# Substitutions in a minibinder against a SET domain methyltransferase

The starting design was a helical, 93-residue minibinder modelled against a SET domain-containing protein-lysine N-methyltransferase from Hyphomicrobiales. Every structure and binding outcome here came from computation, not measurement.

Target sequence: MKEIVMVPKSRVKKCGSILSDDVGCARRINVRNVTVRDTGGKKGRGVFAARRFLPGEIVVIGLVQRLEKVRTEYTIQMDWNVHAIFEEPAIFSNHSCDPNLAIIPNRFGAYSFIAIREISPNVEVTWDYATSETECVGVSTCLCSAAQCRGTVGGFPKLPRDHPLLTSAFYAPYLQRNPRHLPREIGMLARIVGS

Starting design: GLSDEEIVKIYVKAFDKHMEKLKKEGKIKSFKDLDKNELVDFLVEIGKQQGSEIVNKVLDAIIKEYKVSSADLLVILKILYENPEYKEVLAND

The predicted pose of the binder on its target:
């Protein structure tokens, strides 16, 4: 693309950056962007858009509350042996096999959740847990009602290799570095000898 | 000054003009043939001048006008978020 046409800067500036390094600013953005509501049934809470979002907008800024040694139904996996409890609202975000959010790494050492399609106000925001989790605990049967629902929530091994989120690299960086099918270091026997 | 909507229209018109130029030069037949890096470079320059809010509005307008597929949108977003200059735009927003 050539040099951009000179355009006057917009006079209306949004106060508070959506990617501020300040944790306080991140929390204020989250409160402005989404609400946590009880979805009913089995004590299920969910995260819902408080306004309209366009594709590419950051909807939720994940922040680590604490690390856990083992997976629970509330942890989000950030590395093969690293599980985190995120602060609200992210901790209450639900799974969908046809999500409207995808994860990206953020400067806080966690994930932010970006819109991958237009989201209307009051729509539940969801992401595919298999993009970060090697396996899922808790709800085994997926309730997302998507046409392409896998039937179970499952983890990263359940995603087909041609899945759009995988081919676009919208999944956890640790899964991109260390393929899910490779065992940890077994030994240093196989190399080209006589090179 | 101009409203966000007026600014977005100016950028979309500039993009349309570039697309028509590429078509006349025989370099593309439609949006599907466009090198997505060209679109991302355009969006990054918008971000430097106007911030990410205007980028998202311009991208949304282009998606709608050119009927950009979900798959192509994911590719565009990935390139955009991996772009070091755009990371700077987001950090300074």
């Amino acid at each position: 693309m050539k040099e951009i046409v000179m355009v006057p800067k917009s006079r209306v500036k949004k106060c508070g950056s959506i990617l501020s390094d300040d944790v306080g600013c991140a929390r204020r953005i989250n409160v402005r962007n989404v609400t946590v509501r009880d979805t009913g049934g089995k004590k299920g809470r969910g995260v819902f858009a408080a306004r309209r979002f366009l594709p590419g907008e950051i909807v939720v800024i994940g922040l680590v509350q604490r690390l856990e040694k083992v997976r629970t139904e509330y942890t989000i996996q950030m590395d093969w042996n690293v599980h985190a409890i995120f602060e609200e609202p992210a901790i209450f975000s639900n799974h969908s096999c046809d999500p409207n959010l995808a994860i990206i790494p953020n400067r806080f050492g966690a994930y932010s959740f970006i819109a991958i399609r237009e989201i209307s106000p009051n729509v539940e925001v969801t992401w595919d847990y298999a993009t970060s989790e090697t396996e899922c605990v808790g709800v085994s049967t997926c309730l997302c009602s998507a046409a392409q629902c896998r039937g179970t929530v499952g983890g990263f091994p359940k995603l087909p290799r041609d899945h759009p989120l995988l081919t676009s690299a919208f999944y956890a960086p640790y899964l991109q570095r260390n393929p899910r099918h490779l065992p940890r270091e077994i030994g240093m026997l196989a190399r080209i000898v006589g090179s | 000054g101009l409203s966000d909507e007026e600014i977005v229209k100016i950028y979309v018109k500039a993009f349309d003009k570039h697309m028509e130029k590429l078509k006349k030069e025989g370099k593309i037949k439609s949006f599907k043939d466009l090198d997505k890096n060209e679109l991302v470079d355009f969006l990054v320059e918008i971000g430097k001048q106007q911030g990410s809010e205007i980028v998202n509005k311009v991208l949304d307008a282009i998606i709608k006008e050119y009927k950009v597929s979900s798959a192509d949108l994911l590719v565009i977003l990935k390139i955009l978020y991996e772009n070091p200059e755009y990371k700077e735009v987001l950090a300074n927003d």

Binder helices 1 and 2 held the target's N-terminal segment, while helix 3 lay beside target Arg52, Leu54 and Glu118. On helix 4, binder Leu74, Leu77, Lys78 and Tyr81 covered a largely nonpolar surface including target Gly56, Ile104, Ile116 and Phe170.

## Trial 1: p.Leu77Arg, p.Lys78Arg

Together, p.Leu77Arg and p.Lys78Arg were predicted to impair binding severely relative to the start. Both original residues had rested against target Phe170, and the variant could not be placed reliably. Burying a charge at binder position 77 was a plausible cause, although the substitutions were not separated.

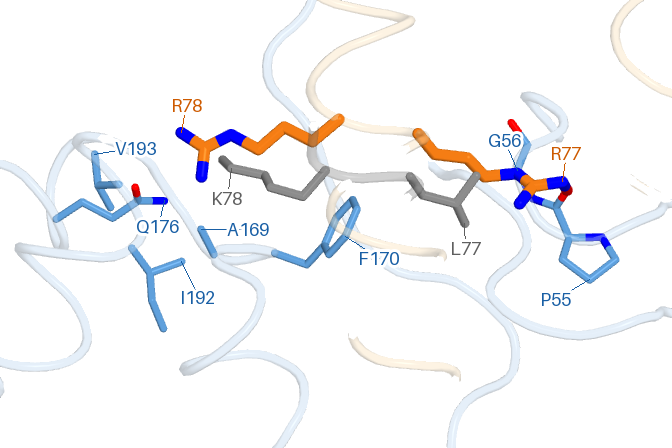
Substitutions p.Leu77Arg and p.Lys78Arg, with old side chains gray, new ones orange, and target residues including Pro55, Gly56 and Phe170 blue. These views use one predicted model apiece and draw its polar contacts as dashes; some don't hold up in repeat predictions, and the text doesn't count them.

## Trial 2: p.Leu77Asn

On its own, p.Leu77Asn was predicted to impair binding greatly. Binder Leu77 had nestled against target Gly56, Ile116 and Phe170, and no dependable complex emerged without it. Asparagine, similar in size but polar, probably suited this hydrophobic patch poorly.

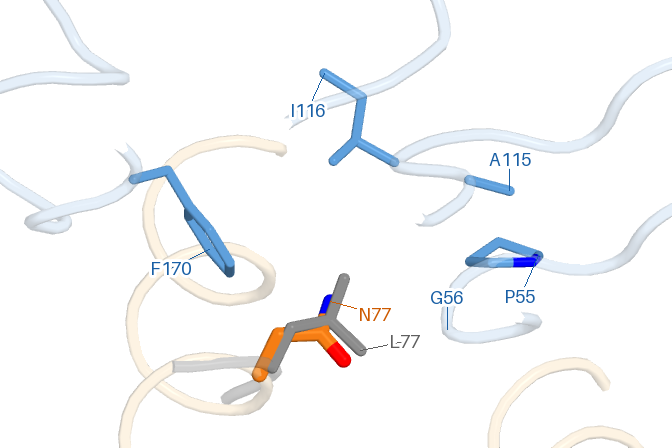
The p.Leu77Asn variant overlaid on the earlier pose, near target Gly56, Ile116 and Phe170.

## Trial 3: p.Gln49Gly, p.Leu59Arg, p.Lys78Val

A large predicted impairment followed p.Gln49Gly, p.Leu59Arg and p.Lys78Val. Binder Gln49 and Leu59 had only grazed the target, whereas Lys78 had lain along target Ser168, Ala169 and Phe170. The variant's placement was uncertain, perhaps because valine lacked lysine's reach or glycine destabilized helix 2.

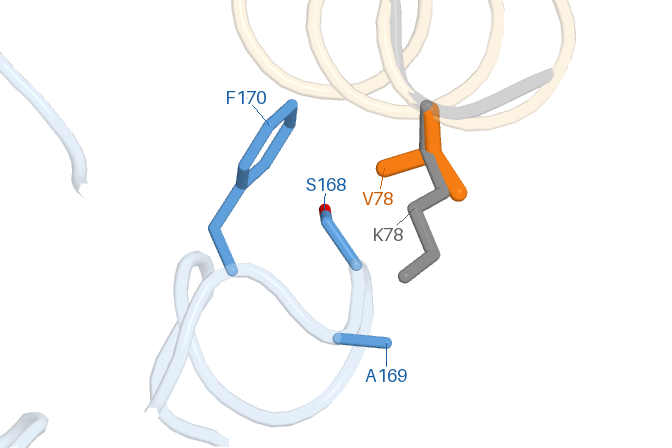
Substitution p.Lys78Val superimposed on the earlier pose, beside target Ser168, Ala169 and Phe170.

## Trial 4: p.Leu2Ile, p.Lys78Ile

Pairing p.Leu2Ile with p.Lys78Ile was also predicted to impair binding sharply. Binder Leu2 had touched target Pro8, and binder Lys78 the stretch around target Ala169, but the variant had no clear docking position. Branched isoleucine may have fitted worse than flexible lysine, though the change at position 2 could have contributed.

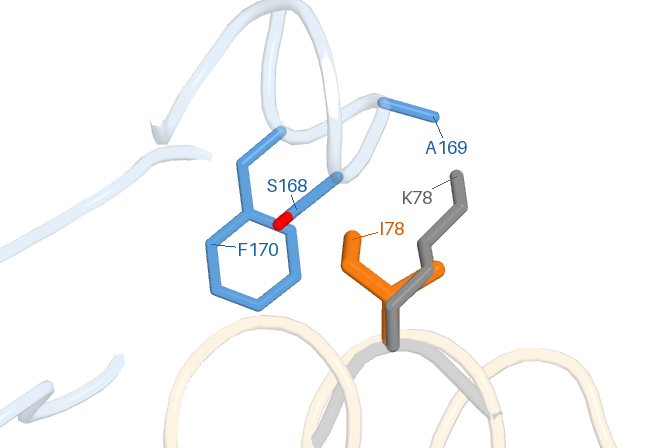
Substitution p.Lys78Ile with target Ser168, Ala169 and Phe170.

## Trial 5: p.Phe42Leu, p.Gln49Tyr

The combination of p.Phe42Leu and p.Gln49Tyr was predicted to improve binding and became the running best. Binder Leu42 kept phenylalanine's contact with target Met1 but not with Ile4, and binder Tyr49, like the glutamine before it, only brushed the target. The salt bridge from binder Asp60 to target Arg52 disappeared. These contacts did not explain the gain.

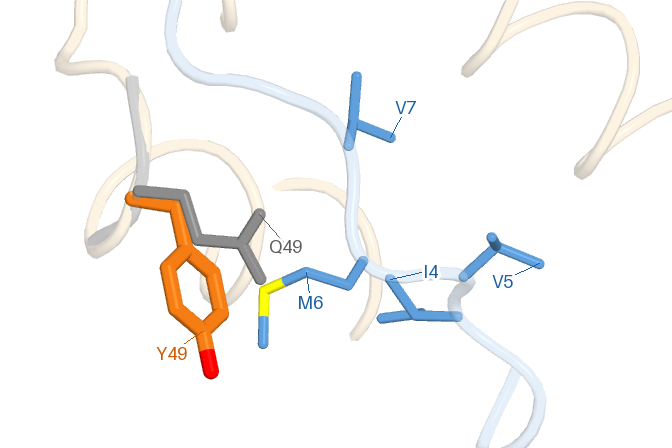
Substitution p.Gln49Tyr beside target Ile4, Val5, Met6 and Val7.

## Trial 6: p.Asp4Asn, p.Leu77Tyr

Against the new running best, p.Asp4Asn with p.Leu77Tyr was predicted to impair binding heavily. Binder Asp4 had hydrogen-bonded to target Ser10, and binder Leu77 had sat against target Ile116 and Phe170. No trustworthy arrangement remained, possibly because tyrosine was too bulky or polar for leucine's site.

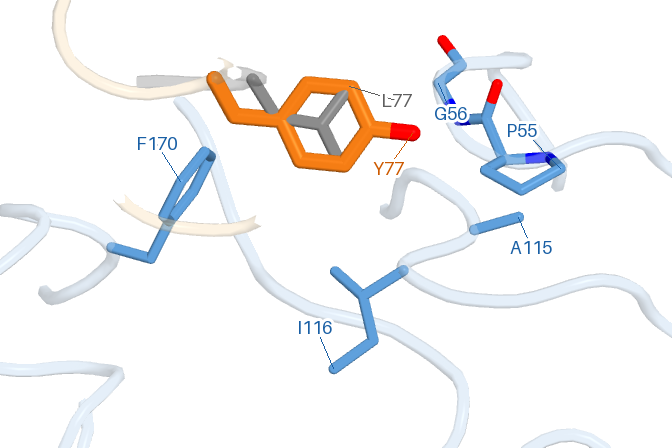
Substitution p.Leu77Tyr among target Pro55, Gly56, Ile116 and Phe170.

## Trial 7: p.Tyr81His

The single substitution p.Tyr81His was predicted to improve binding greatly and was carried forward. Like tyrosine, histidine hydrogen-bonded to the backbone of target Gly56 and contacted target Ile104 and Ile114. Elsewhere, binder Asn56 reached target Leu54 and binder Leu77 reached target Pro55, while binder Lys78 left target Ser168. The smaller ring may have let the helices settle more snugly while preserving the hydrogen bond.

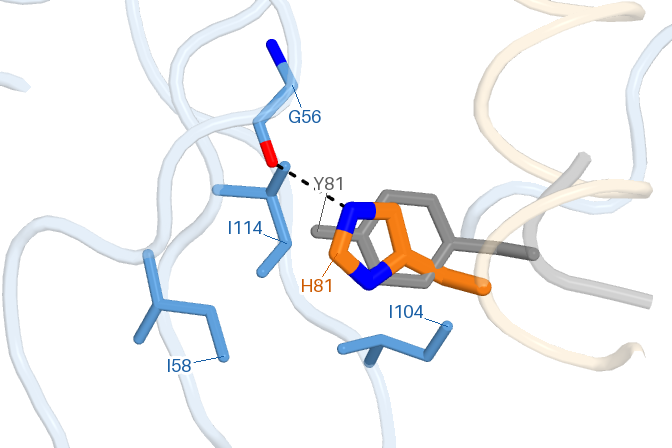
Substitution p.Tyr81His with target Gly56, Ile58, Ile104 and Ile114.

## Trial 8: p.Leu42Met, p.Leu74Phe, p.Glu82Leu

Predicted binding was severely impaired by p.Leu42Met, p.Leu74Phe and p.Glu82Leu together. Binder Leu74 had fitted among target Ile116, Pro164, Leu165 and Phe170; binder Leu42 had met target Met1 and Ile4, and binder Glu82 had been peripheral. Crowding by phenylalanine could explain the lack of a reliable complex, but its effect was not isolated.

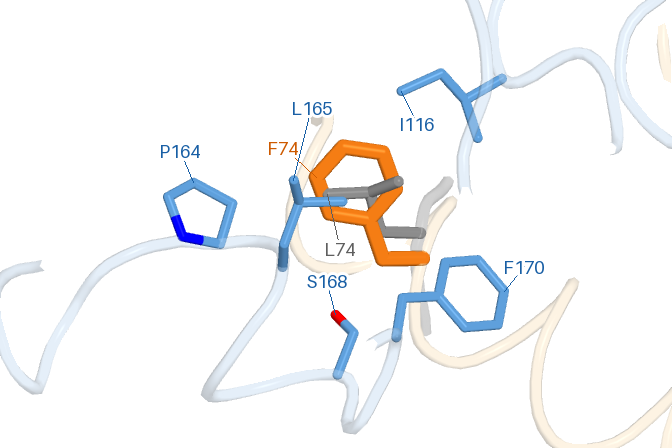
Substitution p.Leu74Phe among target Ile116, Pro164, Leu165 and Phe170.

## Trial 9: p.Lys78Ala, p.Lys87Met

Substitutions p.Lys78Ala and p.Lys87Met were predicted to impair binding strongly, leaving the binder's position unresolved. In the running best, binder Lys78 lay against target Ala169 and Phe170 and hydrogen-bonded to the former's backbone, whereas binder Lys87 had no consistent contact. Shortening Lys78 therefore seemed the likelier cause.

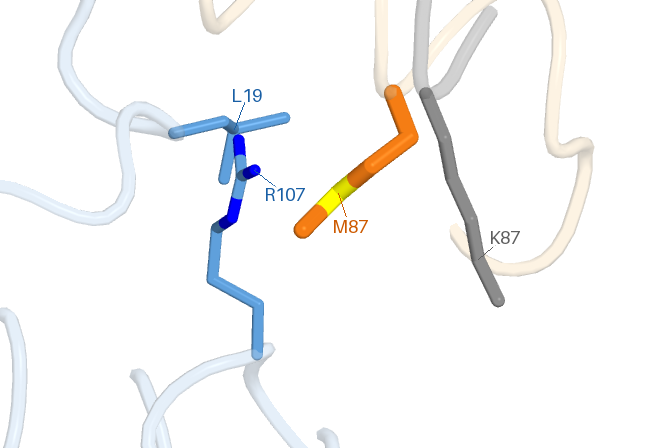
Substitution p.Lys87Met overlaid on the earlier pose, with target Leu19 and Arg107.

## Trial 10: p.Tyr49Gln, p.Leu59Val, p.Asp60Tyr

Introduced together, p.Tyr49Gln, p.Leu59Val and p.Asp60Tyr were predicted to improve binding, and all entered the running best. Binder Asp60 had placed a negative charge near target Glu118. Tyrosine instead leaned on that glutamate and hydrogen-bonded to it, while still touching target Leu54.

Replacing repulsion with a hydrogen bond plausibly helped, although no variant tested this alone. The gain came despite several losses: restoring binder Gln49 removed contacts that Tyr49 had by then made with target Met6 and Val7, and binder Lys64 lost its salt bridge to target Glu118, along with its unfavorable proximity to target Arg52. Binder positions 59 and 63 also loosened from target Pro55.

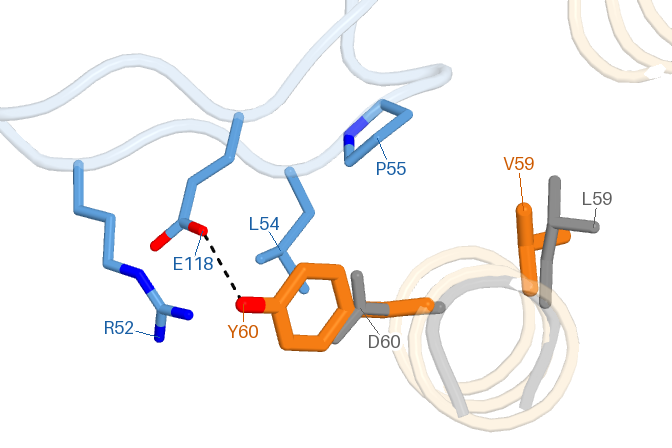
Substitutions p.Asp60Tyr and p.Leu59Val near target Arg52, Leu54, Pro55 and Glu118.

## Trial 11: p.Leu73Phe, p.Leu74Met, p.Lys78Trp

The set of p.Leu73Phe, p.Leu74Met and p.Lys78Trp brought a large predicted impairment of binding. The original residues had covered target Pro55 and the surface around target Phe170, and their replacements yielded no credible placement. Added aromatic bulk may have kept helix 4 from seating.

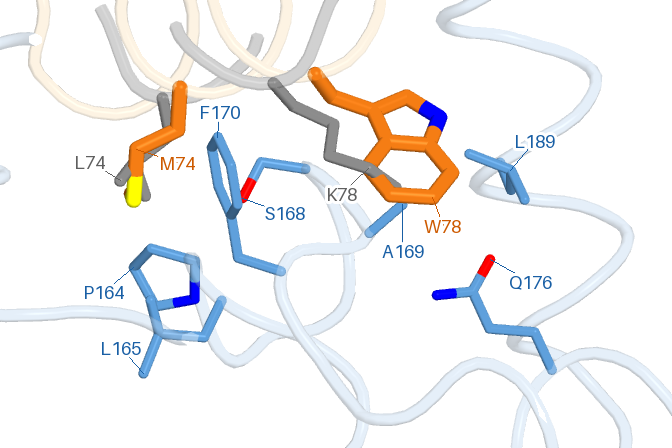
Substitutions p.Lys78Trp and p.Leu74Met near target Pro164, Leu165, Ala169 and Phe170.

## Trial 12: p.His81Tyr, p.Asn92Phe

Combining p.His81Tyr with p.Asn92Phe was predicted to impair binding. Binder Tyr81 kept the hydrogen bond to target Gly56 and added contact with target Ile58, while binder position 92 stayed marginal. New contacts formed elsewhere, but binder Lys78 and Leu90 parted from target Ile104 and Ile58, respectively. The result agreed with the preference for histidine in trial 7.

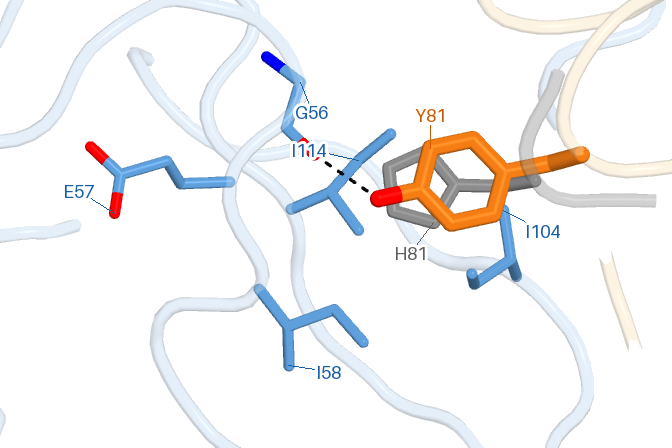
Substitution p.His81Tyr with target Gly56, Ile58, Ile104 and Ile114.

## Trial 13: p.Ala14Glu, p.Ile63Leu, p.Leu77Glu

Jointly, p.Ala14Glu, p.Ile63Leu and p.Leu77Glu were predicted to impair binding severely. Of the original binder residues, only Leu77 had been firmly engaged, against target Pro55 and Gly56. The variant docked ambiguously, probably because a carboxylate was costly to bury there.

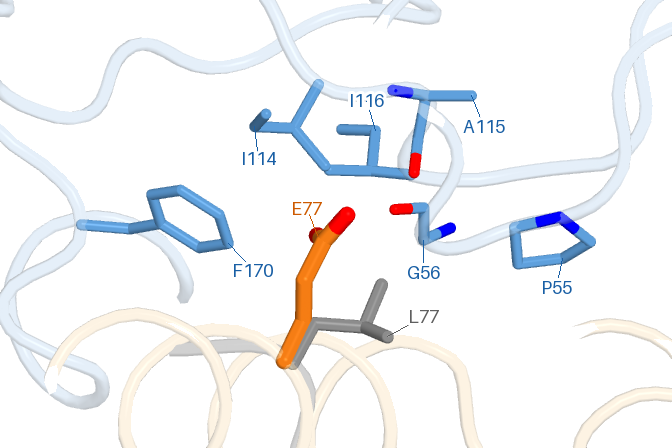
Substitution p.Leu77Glu superimposed on the earlier pose, near target Pro55, Gly56 and Ile116.

## Trial 14: p.Lys48Tyr

By itself, p.Lys48Tyr was predicted to impair binding greatly. Neither side chain made lasting contact with the target, yet the binder shifted, and its Leu42, Lys78 and Leu90 lost target Met1, Ile104 and Ile58, respectively. Local contacts did not account for the movement.

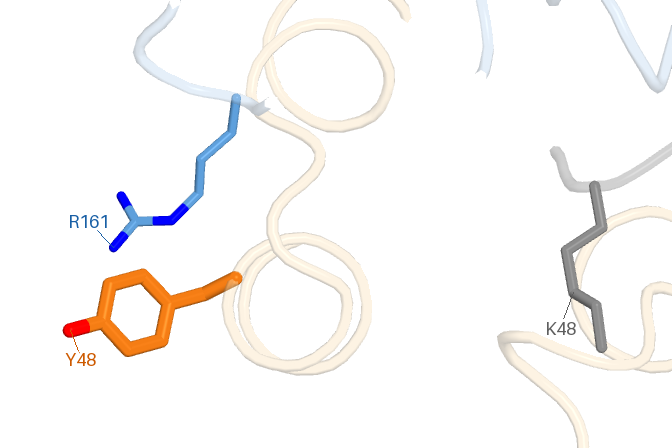
Substitution p.Lys48Tyr with target Arg161, the old binder overlaid on the new pose.

## Trial 15: p.Asn56Pro, p.Ala91Glu

With p.Asn56Pro and p.Ala91Glu, predicted binding was essentially unchanged, and neither was retained. Proline preserved asparagine's contact with target Glu57, while glutamate engaged target Arg107, which alanine had only skimmed. The extra contact brought no evident benefit.

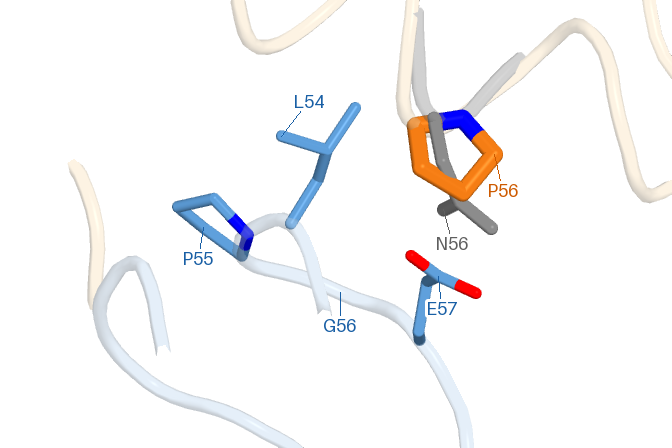
Substitution p.Asn56Pro beside target Leu54, Pro55, Gly56 and Glu57.

## Trial 16: p.His18Leu, p.Leu77Ser

The pair p.His18Leu and p.Leu77Ser was predicted to impair binding sharply. Binder His18 had touched target Met1, and binder Leu77 had covered target Pro55 and Gly56. No well-defined complex resulted, perhaps because small, polar serine left leucine's site unfilled, though losing His18 may also have mattered.

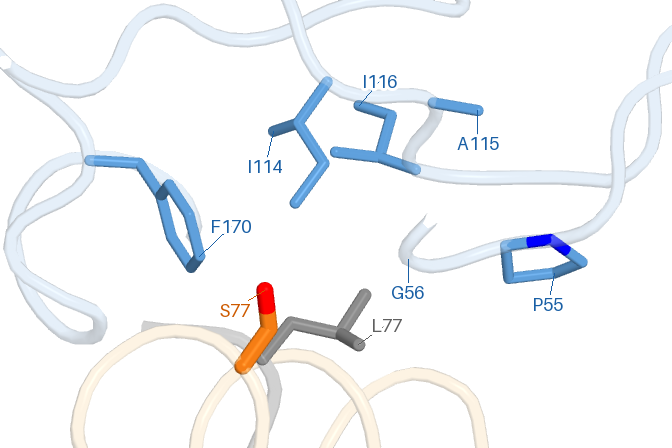
Substitution p.Leu77Ser near target Pro55, Gly56, Ile116 and Phe170.

## The best design and what the predictions favored

The best design came from trial 10. It carried p.Phe42Leu, p.Leu59Val, p.Asp60Tyr and p.Tyr81His, which together were predicted to improve binding greatly over the start.

Final design: GLSDEEIVKIYVKAFDKHMEKLKKEGKIKSFKDLDKNELVDLLVEIGKQQGSEIVNKVVYAIIKEYKVSSADLLVILKILHENPEYKEVLAND

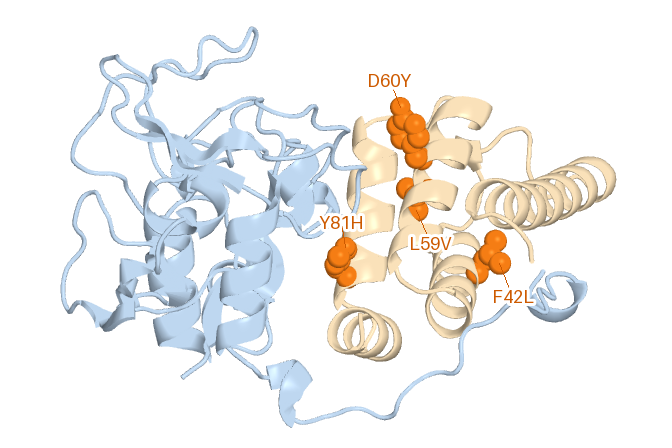
The final complex, with the target pale blue, the binder pale orange and side chains differing from the start as orange spheres.

The predictions favored an interface carried by binder helix 4: leucines at 73, 74 and 77 on the nonpolar surface, a long, flexible lysine at 78 reaching the backbone of target Ala169, and histidine rather than tyrosine at 81, hydrogen-bonded to target Gly56. Single substitutions supported the preferences at 77 and 81; the others rested on combined changes. The favored design also set a neutral hydrogen-bond donor, binder Tyr60, beside target Glu118, and covered target Met1 with binder Phe15, His18 and Leu42.

The predictions argued against polar or charged side chains at binder position 77 and tyrosine at 48, and, less directly, against replacing Lys78, adding aromatic bulk at 73 or 74, or leaving a negative charge at 60.